# Designing a minibinder against a DUF6194 family protein

Our target was a DUF6194 family protein from Actinomycetes.

Target sequence: MTIVTKNYPGDESSRLERPDMFRVNIPAGKEAFIGWTGHAPGGPAGEDDPSVTDAVIAHPVYGSVGWLAVVNPGKRTGEATRELLRTACQRARARHERRHGA

Starting binder: MKKEIEKIIEKLKKKFSKGFDKALDKEIDDVTIKLNPYGGKVDIDFEGMSKETIERIFDNASYDFELILEAVKKTGFPDFDIKFKEKKKKKKKN

Predicted complex (target, then binder):
């Protein structure tokens, strides 16, 4: 996963300039992405507000390749965020093991 | 091989804990942690953040860090790097 606390060029829609803001970005895979967003990567619904807090959303930039994001995980998304982190770690481990034969 | 990996893990845990303590004490402005090959990256600018927000960031970061450490124990690869940036001393004028 990645965690960011500021906007970057081309990635400003989460409005992280607000006080006390951070975004957790999670590459949890297609199945998790579809489960949370209701659509496949590459076509996010136009109704998502990337600046909303405590919600699992398509990553505002990398949703096209299956990344999820949560701005300031809280009571609603704390457990979901941890589950997504476990999935992302399992996928990275499985990828590593396939490449190294172990 | 497991013994050497466990020593590396203990050193990384100590570095992570020290970085968190320094962030709470406002001794560092930035933390960059790269946890390859699992793609973990934490790029945190603590300027203007409350202590509570810093703690919440580190709750998420430490959870991911522990998951990655357990995976590393099982796969035995060496690519960890934790770096801390010193606080930038900027004089703000009126």
């Amino acid at each position: 996963m990645t965690i960011v606390t500021k906007n970057y060029p081309g990635d400003e829609s989460s409005r992280l300039e607000r006080p006390d803001m951070f975004r957790v970005n999670i590459p949890a895979g297609k199945e998790a992405f579809i489960g949370w967003t209701g659509h496949a990567p590459g076509g996010p619904a136009g109704e998502d507000d990337p600046s909303v807090t405590d919600a699992v959303i398509a990553h505002p930039v990398y949703g096209s390749v299956g990344w999820l994001a949560v701005v300031n995980p809280g009571k609603r998304t704390g457990e979901a965020t941890r589950e997504l982190l476990r999935t992302a770690c399992q996928r990275a481990r499985a990828r590593h093991e396939r490449r190294h034969g172990a | 091989m497991k013994k050497e990996i466990e020593k590396i893990i203990e050193k990384l845990k100590k570095k992570f804990s020290k970085g968190f303590d320094k962030a709470l004490d406002k001794e560092i402005d930035d933390v960059t942690i790269k946890l390859n090959p699992y793609g973990g990256k934490v790029d945190i600018d603590f300027e203007g953040m409350s202590k509570e927000t810093i703690e919440r960031i580190f709750d998420n970061a430490s959870y991911d860090f522990e998951l990655i450490l357990e995976a590393v124990k099982k796969t035995g690869f060496p690519d960890f790097d934790i770096k801390f940036k010193e606080k930038k001393k900027k004089k703000k004028k009126n």

Every structure here was predicted, and every verdict on binding was computed from those structures rather than measured.

## Round 1: Phe38, Glu45 and Ile61

We tried tyrosine 38 to phenylalanine, aspartate 45 to glutamate and alanine 61 to isoleucine; predicted binding dropped sharply against the starting binder, our first reference.

Binder Tyr38 had rested on target Ala92 and Arg93, Asp45 had made a backbone hydrogen bond with target Thr5, and Ala61 had hardly reached the target. The variant could not be placed reliably, so we could not single out a cause. We kept the reference.

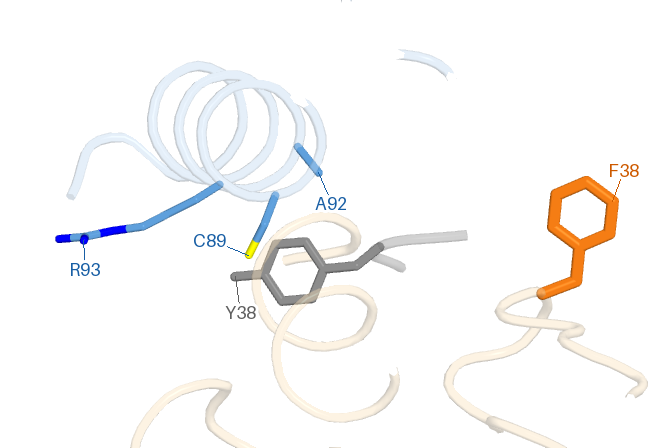
Tyrosine 38 to phenylalanine, overlaid on the reference pose, with the old side chain gray, the new one orange and target Cys89, Ala92 and Arg93 blue. In every panel, a dashed line is a polar contact in that particular model; the text counts only contacts that most of the models share.

## Round 2: Glu43, Phe49 and Phe75

Our calculations indicated that aspartate 43 to glutamate, methionine 49 to phenylalanine and threonine 75 to phenylalanine strongly disfavored complex formation.

On the binder's second strand, Asp43 had paired backbones with target Ile3 and hydrogen-bonded to Tyr8. Binder Met49 and Thr75 had leaned on target Thr5 and Arg93, respectively. The larger replacements may have crowded these spots, though no dependable structure emerged. We discarded them.

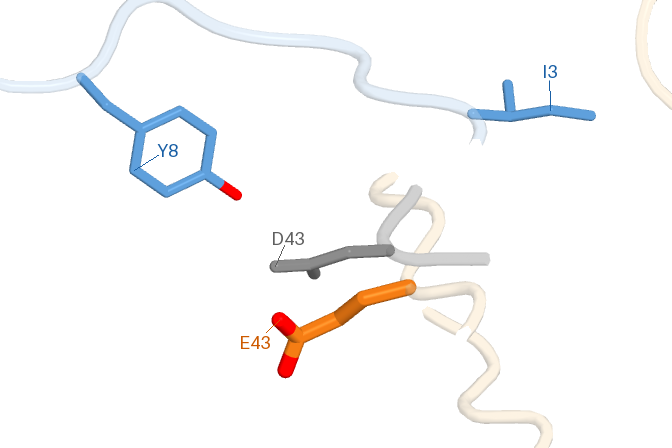
Aspartate 43 to glutamate, beside target Ile3 and Tyr8.

## Round 3: Arg50, Gln63 and Gln74

With serine 50 to arginine, tyrosine 63 to glutamine and lysine 74 to glutamine, binding probably deteriorated severely, by our predictions.

Binder Ser50 had hydrogen-bonded to target Asp20, Tyr63 had lain across target Arg82, Leu85 and Arg86, and Lys74 had sat against target Arg93. Losing the broad ring or the compact serine could have hurt, but the variant's position was too uncertain to tell. The reference stood.

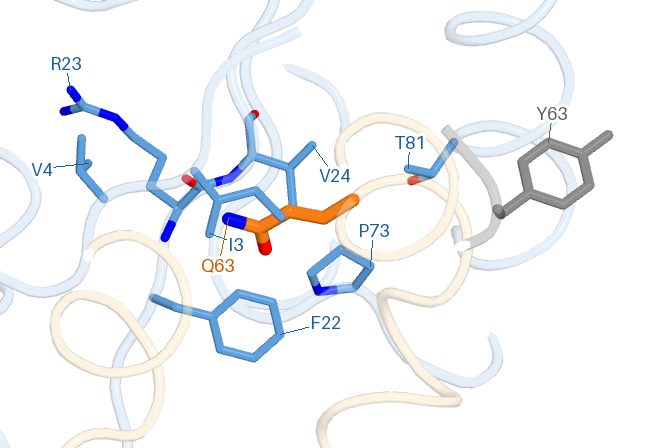
Tyrosine 63 to glutamine, overlaid on the reference pose, with target residues including Ile3, Phe22 and Pro73.

## Round 4: Arg48 and Trp63

We tried glycine 48 to arginine and tyrosine 63 to tryptophan; modelled binding fell steeply, and we kept neither.

Binder Gly48 had only grazed target Asp20, while Tyr63 had hydrogen-bonded to target Arg86. No trustworthy arrangement came back. Tryptophan lacks tyrosine's hydroxyl, and replacing glycine can strain a loop, so either might have contributed.

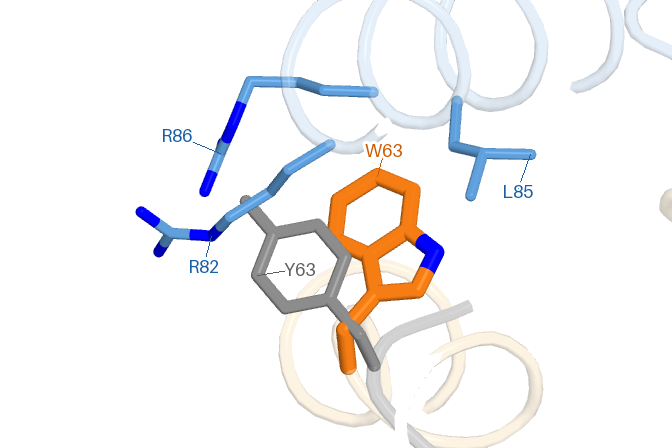
Tyrosine 63 to tryptophan, beside target Arg82, Leu85 and Arg86.

## Round 5: Trp40, Trp42 and Arg53

By our calculations, glycine 40 to tryptophan, valine 42 to tryptophan and threonine 53 to arginine weighed heavily against complex formation.

Binder Gly40 and Val42 had skimmed target Met1, and Thr53 had nestled against target Asp20 and Phe22, hydrogen-bonding to the aspartate. So much added bulk perhaps did not fit, although we had no credible complex to inspect. The reference stayed.

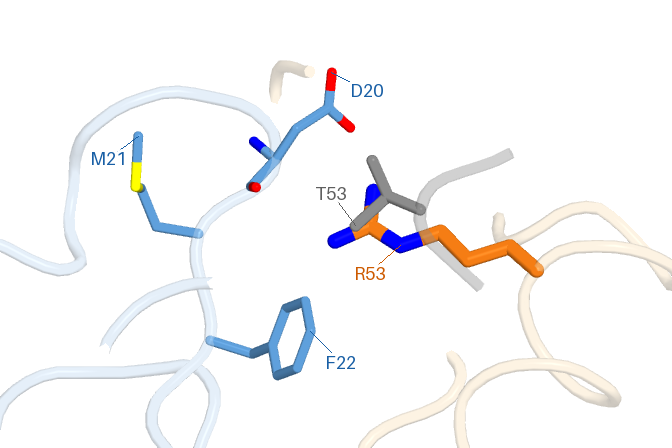
Threonine 53 to arginine, overlaid on the reference pose, with target Asp20, Met21 and Phe22.

## Round 6: Ser41 and Leu45

For the variant with lysine 41 to serine and aspartate 45 to leucine, predicted binding deteriorated greatly, so we set it aside.

Binder Lys41 had made backbone hydrogen bonds with target Met1 and Ile3, and Asp45 with target Thr5. Such bonds can survive a side-chain swap, so the contacts did not explain why the variant found no convincing placement.

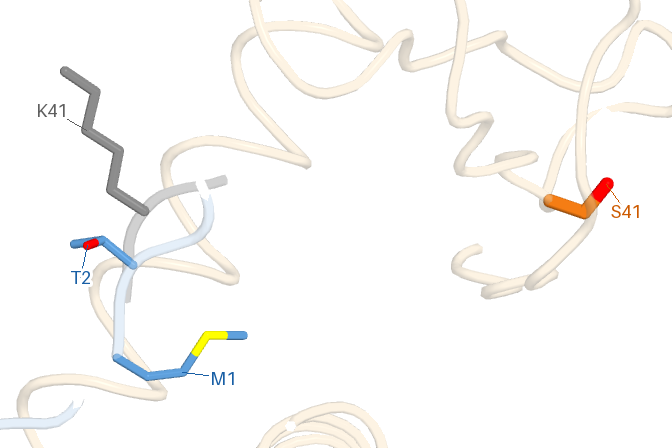
Lysine 41 to serine, overlaid on the reference pose, with target Met1 and Thr2.

## Round 7: Tyr67 and Trp75

We tried leucine 67 to tyrosine and threonine 75 to tryptophan; binding dropped, according to the model.

Binder Leu67 had covered target Leu85, Arg86 and Cys89, but tyrosine let go of Leu85. Binder position 75 traded target Arg93 for Glu97. The whole binder shifted and lost hydrogen bonds to target Tyr8 and Arg86, suggesting that the larger rings had displaced it. We retained the reference.

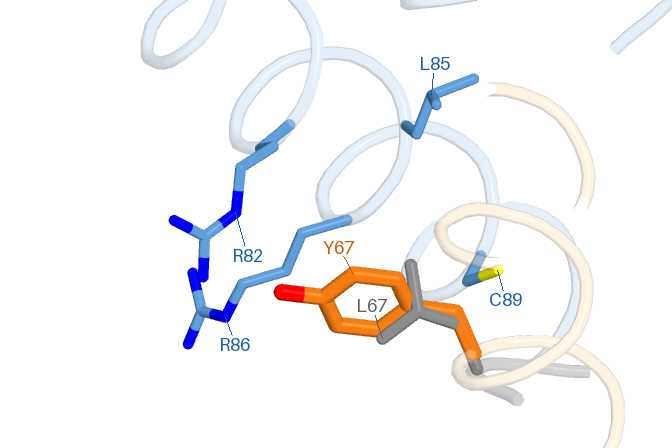
Leucine 67 to tyrosine, beside target Arg82, Leu85, Arg86 and Cys89.

## Round 8: Val56 and Lys67

Our calculations indicated that arginine 56 to valine and leucine 67 to lysine strongly disfavored the complex, and we dropped both.

Binder Arg56 had touched target Phe22 and hydrogen-bonded to the backbone of Pro73, which valine's side chain cannot do. Binder Lys67 would have brought positive charge to a partly greasy patch beside target Arg86. With the docking unresolved, both explanations remained tentative.

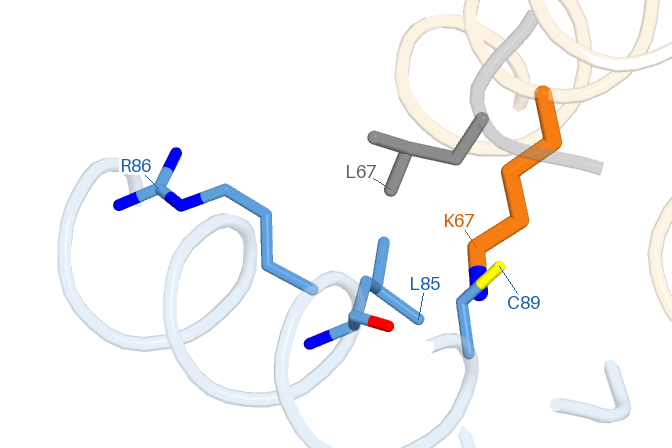
Leucine 67 to lysine, overlaid on the reference pose, with target Leu85, Arg86 and Cys89.

## Round 9: Pro43 and Val57

With aspartate 43 to proline and isoleucine 57 to valine, binding was expected to deteriorate badly.

Proline has no backbone amide hydrogen, so it plausibly disrupted the strand pairing with target Ile3. Valine also shortened a side chain that had rested on target Phe22. The model could not seat this variant with confidence, and the reference remained.

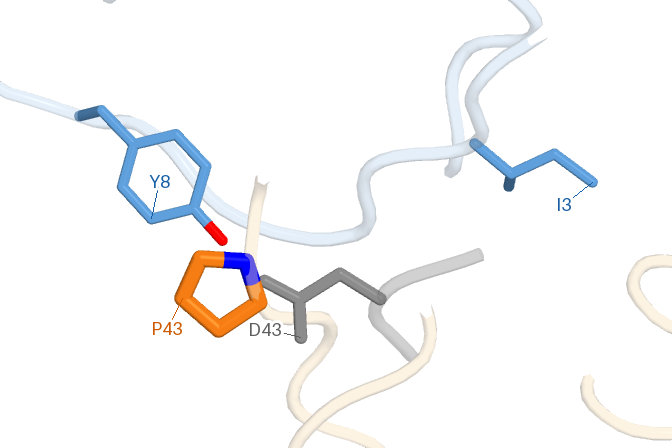
Aspartate 43 to proline, beside target Ile3 and Tyr8.

## Round 10: Leu60 and Glu74

We tried asparagine 60 to leucine and lysine 74 to glutamate; predicted binding rose.

Binder Asn60 had hovered over a largely nonpolar patch, where leucine now settled against target Phe22 and Pro73. Binder Lys74 had held a positive charge near target Arg93, and glutamate turned that encounter into a salt bridge. Either or both could have outweighed the losses elsewhere, which included the hydrogen bond to target Tyr8. This variant became the reference.

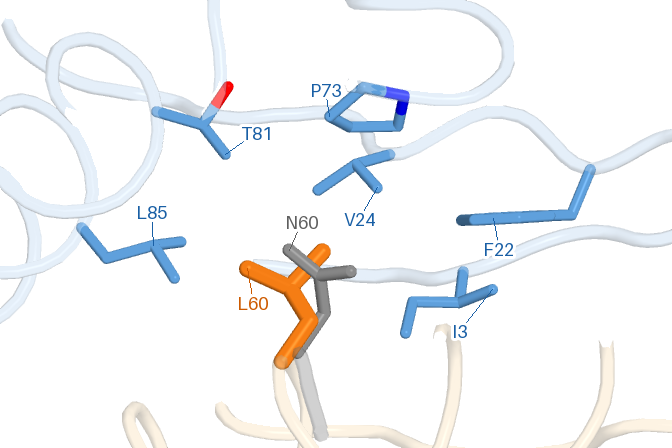
Asparagine 60 to leucine, with target residues including Phe22, Val24, Pro73 and Leu85.

## Round 11: Arg41 and Asn50

By our calculations, lysine 41 to arginine and serine 50 to asparagine disfavored complex formation relative to the new reference.

Binder position 41 kept its backbone pairing with target Met1, and position 50 still bonded to target Asp20. However, binder Thr53 lost its own hydrogen bond to that aspartate, perhaps because the larger asparagine intruded. We kept neither swap.

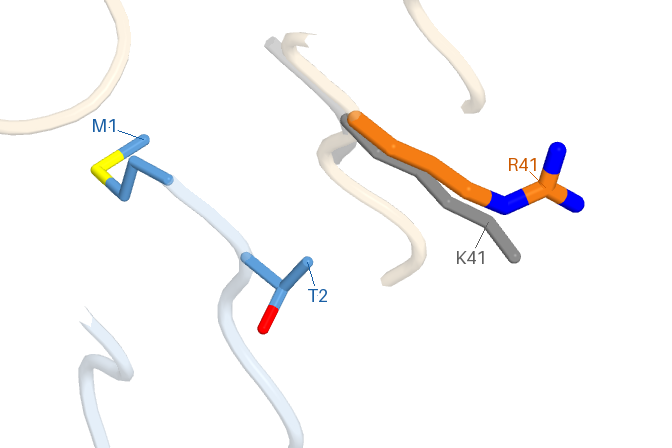
Lysine 41 to arginine, beside target Met1 and Thr2.

## Round 12: Ala37 and Phe63

For proline 37 to alanine with tyrosine 63 to phenylalanine, the model suggested that binding deteriorated.

Binder Pro37 had leaned on target His96, whereas alanine merely brushed Arg95. Binder Phe63 still lay along the target helix but, lacking a hydroxyl, gave up the hydrogen bond to Arg86. Either loss could have mattered, and the reference held.

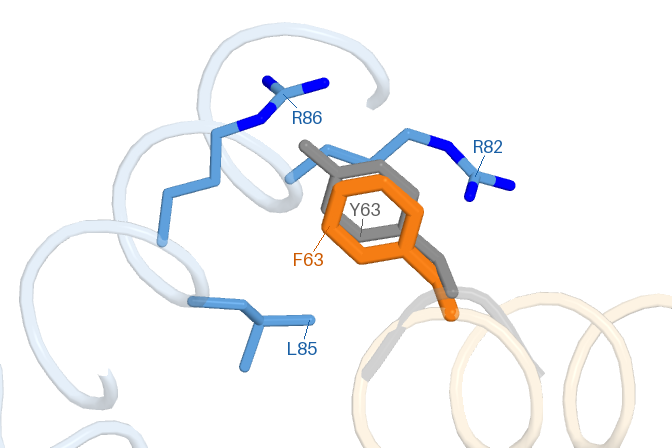
Tyrosine 63 to phenylalanine, beside target Arg82, Leu85 and Arg86.

## Round 13: Phe38, Glu59 and Pro79

We tried tyrosine 38 to phenylalanine, aspartate 59 to glutamate and aspartate 79 to proline; computed binding dropped.

Binder Phe38 added contact with target His96, and Glu59 formed a salt bridge with target Arg82. Binder Pro79, though, lost the aspartate's contact with target His100. With gains alongside that loss, the contacts offered no clear explanation. We stayed with the reference.

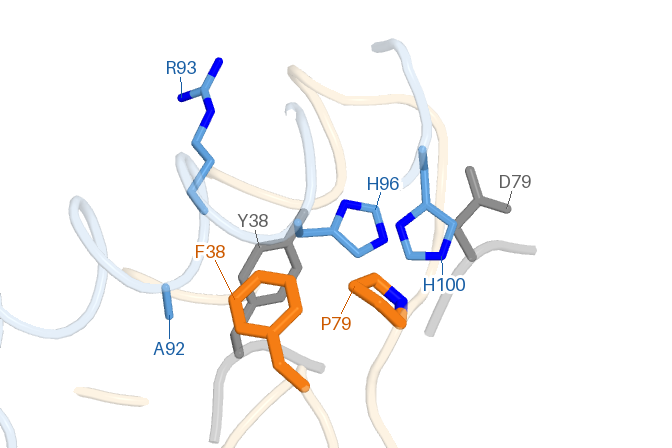
Tyrosine 38 to phenylalanine and aspartate 79 to proline, with target Ala92, Arg93, His96 and His100.

## Round 14: Asn64 and Asp67

Our calculations indicated that aspartate 64 to asparagine and leucine 67 to aspartate greatly disfavored the complex.

Binder position 64 still rested on target Met1. But binder Asp67 scarcely reached target Arg86 and Cys89, and both it and Tyr63 lost target Leu85. A short, charged side chain seemed a poor substitute for leucine's nonpolar surface. Neither swap went forward.

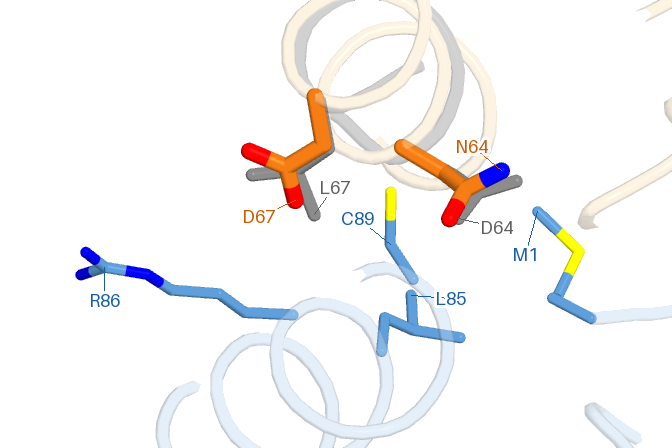
Leucine 67 to aspartate and aspartate 64 to asparagine, with target Met1, Leu85, Arg86 and Cys89.

## Round 15: Phe68 and Ile79

With isoleucine 68 to phenylalanine and aspartate 79 to isoleucine, binding probably weakened, the model indicated.

Binder position 68 only grazed target Cys89 before and after, while position 79 lost touch with target His100. That loss, or a ring fitting awkwardly within the binder, might have been responsible; the contacts did not settle it. The reference was unchanged.

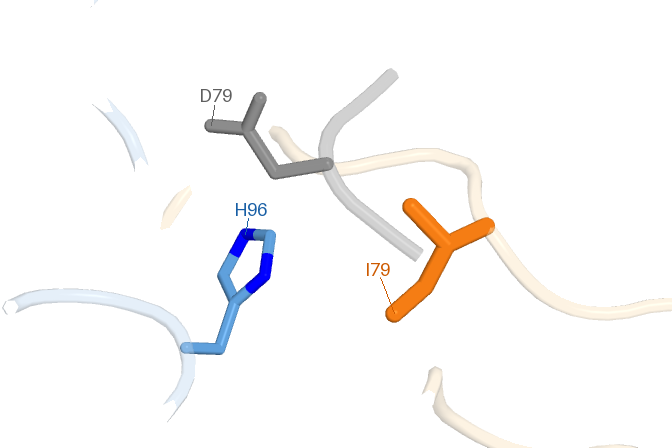
Aspartate 79 to isoleucine, with the earlier binder overlaid on the new pose and target His96 shown.

## Round 16: Leu56, Thr63 and Asp74

We tried arginine 56 to leucine, tyrosine 63 to threonine and glutamate 74 to aspartate; predicted binding plunged.

Binder Leu56 settled on target Phe22, and Asp74 preserved the salt bridge to target Arg93, though not the close packing. Binder Thr63 hardly reached target Arg82 and Leu85 and lost the bond to Arg86, and the binder shifted. The missing tyrosine seemed the likeliest cause. We rejected all three.

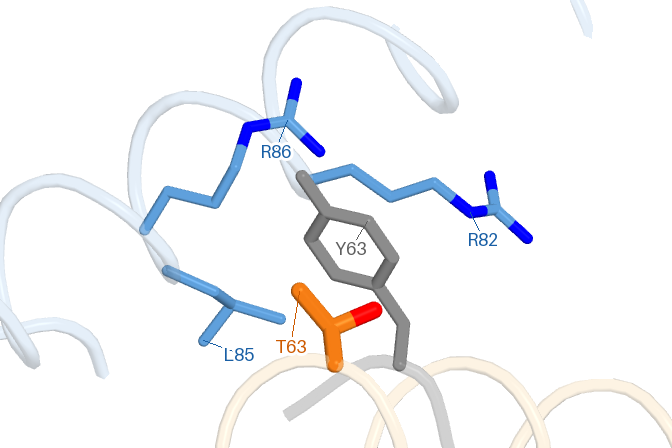
Tyrosine 63 to threonine, beside target Arg82, Leu85 and Arg86.

## Round 17: Asp40, Phe42 and Tyr77

By our calculations, glycine 40 to aspartate, valine 42 to phenylalanine and phenylalanine 77 to tyrosine favored complex formation.

All three positions had made little or no steady contact. Now binder Asp40 hydrogen-bonded to the backbone of target Met1, Phe42 covered target Met1 and Ile3, and Tyr77 met target His96. Binder Asp43 also gained backbone pairing with target Thr5 and recovered its bond to Tyr8, suggesting a better-seated strand. No swap could take sole credit, and all three entered the reference.

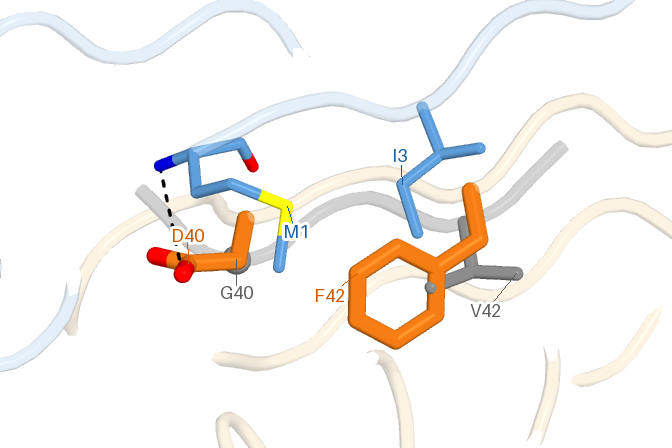
Valine 42 to phenylalanine and glycine 40 to aspartate, beside target Met1 and Ile3.

## Round 18: Phe38 and Phe63

For the variant with tyrosine 38 to phenylalanine and tyrosine 63 to phenylalanine, modelled binding deteriorated.

Both rings kept their packing, and binder Phe38 even added target Cys89. The visible loss was the hydrogen bond from binder position 63 to target Arg86, which hinted, as in round 12, that this hydroxyl was useful. We kept both tyrosines.

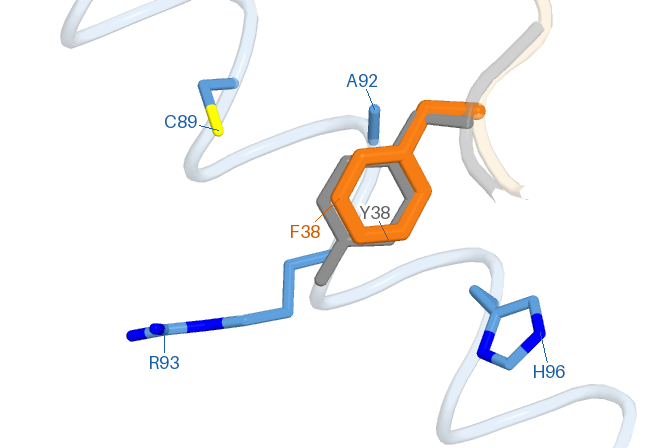
Tyrosine 38 to phenylalanine, beside target Cys89, Ala92, Arg93 and His96.

## Round 19: Asp38 and Trp59

We tried tyrosine 38 to aspartate and aspartate 59 to tryptophan; binding fell sharply in the model.

Binder position 38 exchanged its packing against target Ala92, Arg93 and His96 for salt bridges with Arg95 and Arg99. Binder position 59, which by now had a salt bridge with target Arg82, exchanged that for packing. Apparently the new contacts could not replace the old, and we kept the reference.

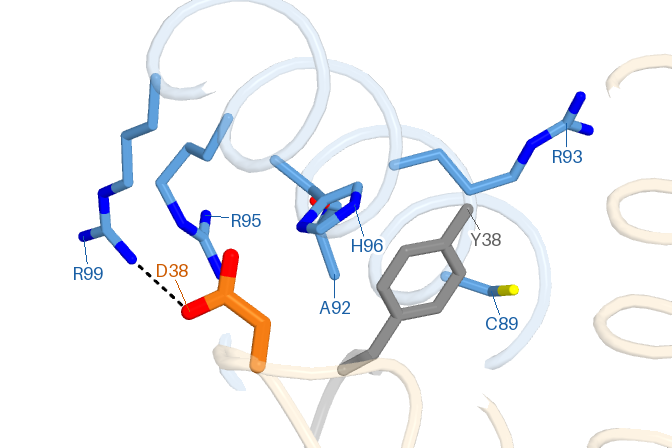
Tyrosine 38 to aspartate, with target residues including Ala92, Arg93, Arg95, His96 and Arg99.

## The resulting design

The best design carried the swaps from rounds 10 and 17, giving it Asp40, Phe42, Leu60, Glu74 and Tyr77. It was predicted to bind better than the starting binder, with moderate confidence in its interface.

Final sequence: MKKEIEKIIEKLKKKFSKGFDKALDKEIDDVTIKLNPYGDKFDIDFEGMSKETIERIFDLASYDFELILEAVKETGYPDFDIKFKEKKKKKKKN

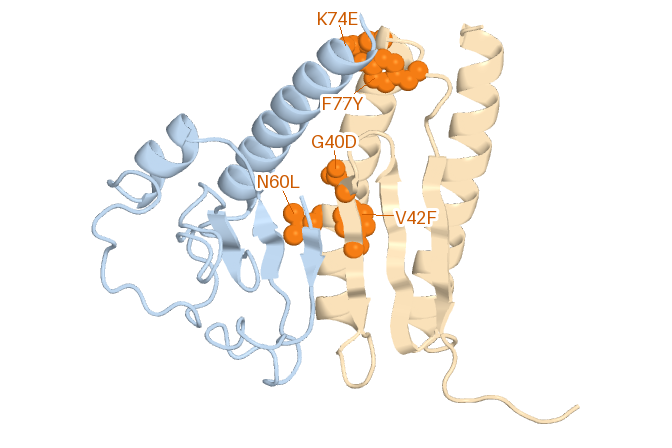
The whole final complex, with the target pale blue, the binder pale orange and the side chains that differ from the start as orange spheres.

## What this target wanted from a binder

The predictions favored a binder strand, positions 40 to 45, hydrogen-bonded along target Met1 to Thr5, with aspartates at 40 and 43 and phenylalanine at 42. Around target Asp20, they favored the binder's small, polar Ser50 and Thr53, and over target Phe22, its nonpolar Ile57 and Leu60.

Along the target helix, they favored binder Tyr63 for its ring and hydroxyl, Leu67 for its nonpolar fit, and Tyr38 and Tyr77 near target His96. The binder's acidic Asp59 and Glu74 complemented target Arg82 and Arg93.

They argued against proline in the pairing strand, charge or a bulky ring at 67, large aromatics at 75, and replacing the tyrosines at 38 and 63. Because the swaps always came in groups, each of these preferences remained an inference.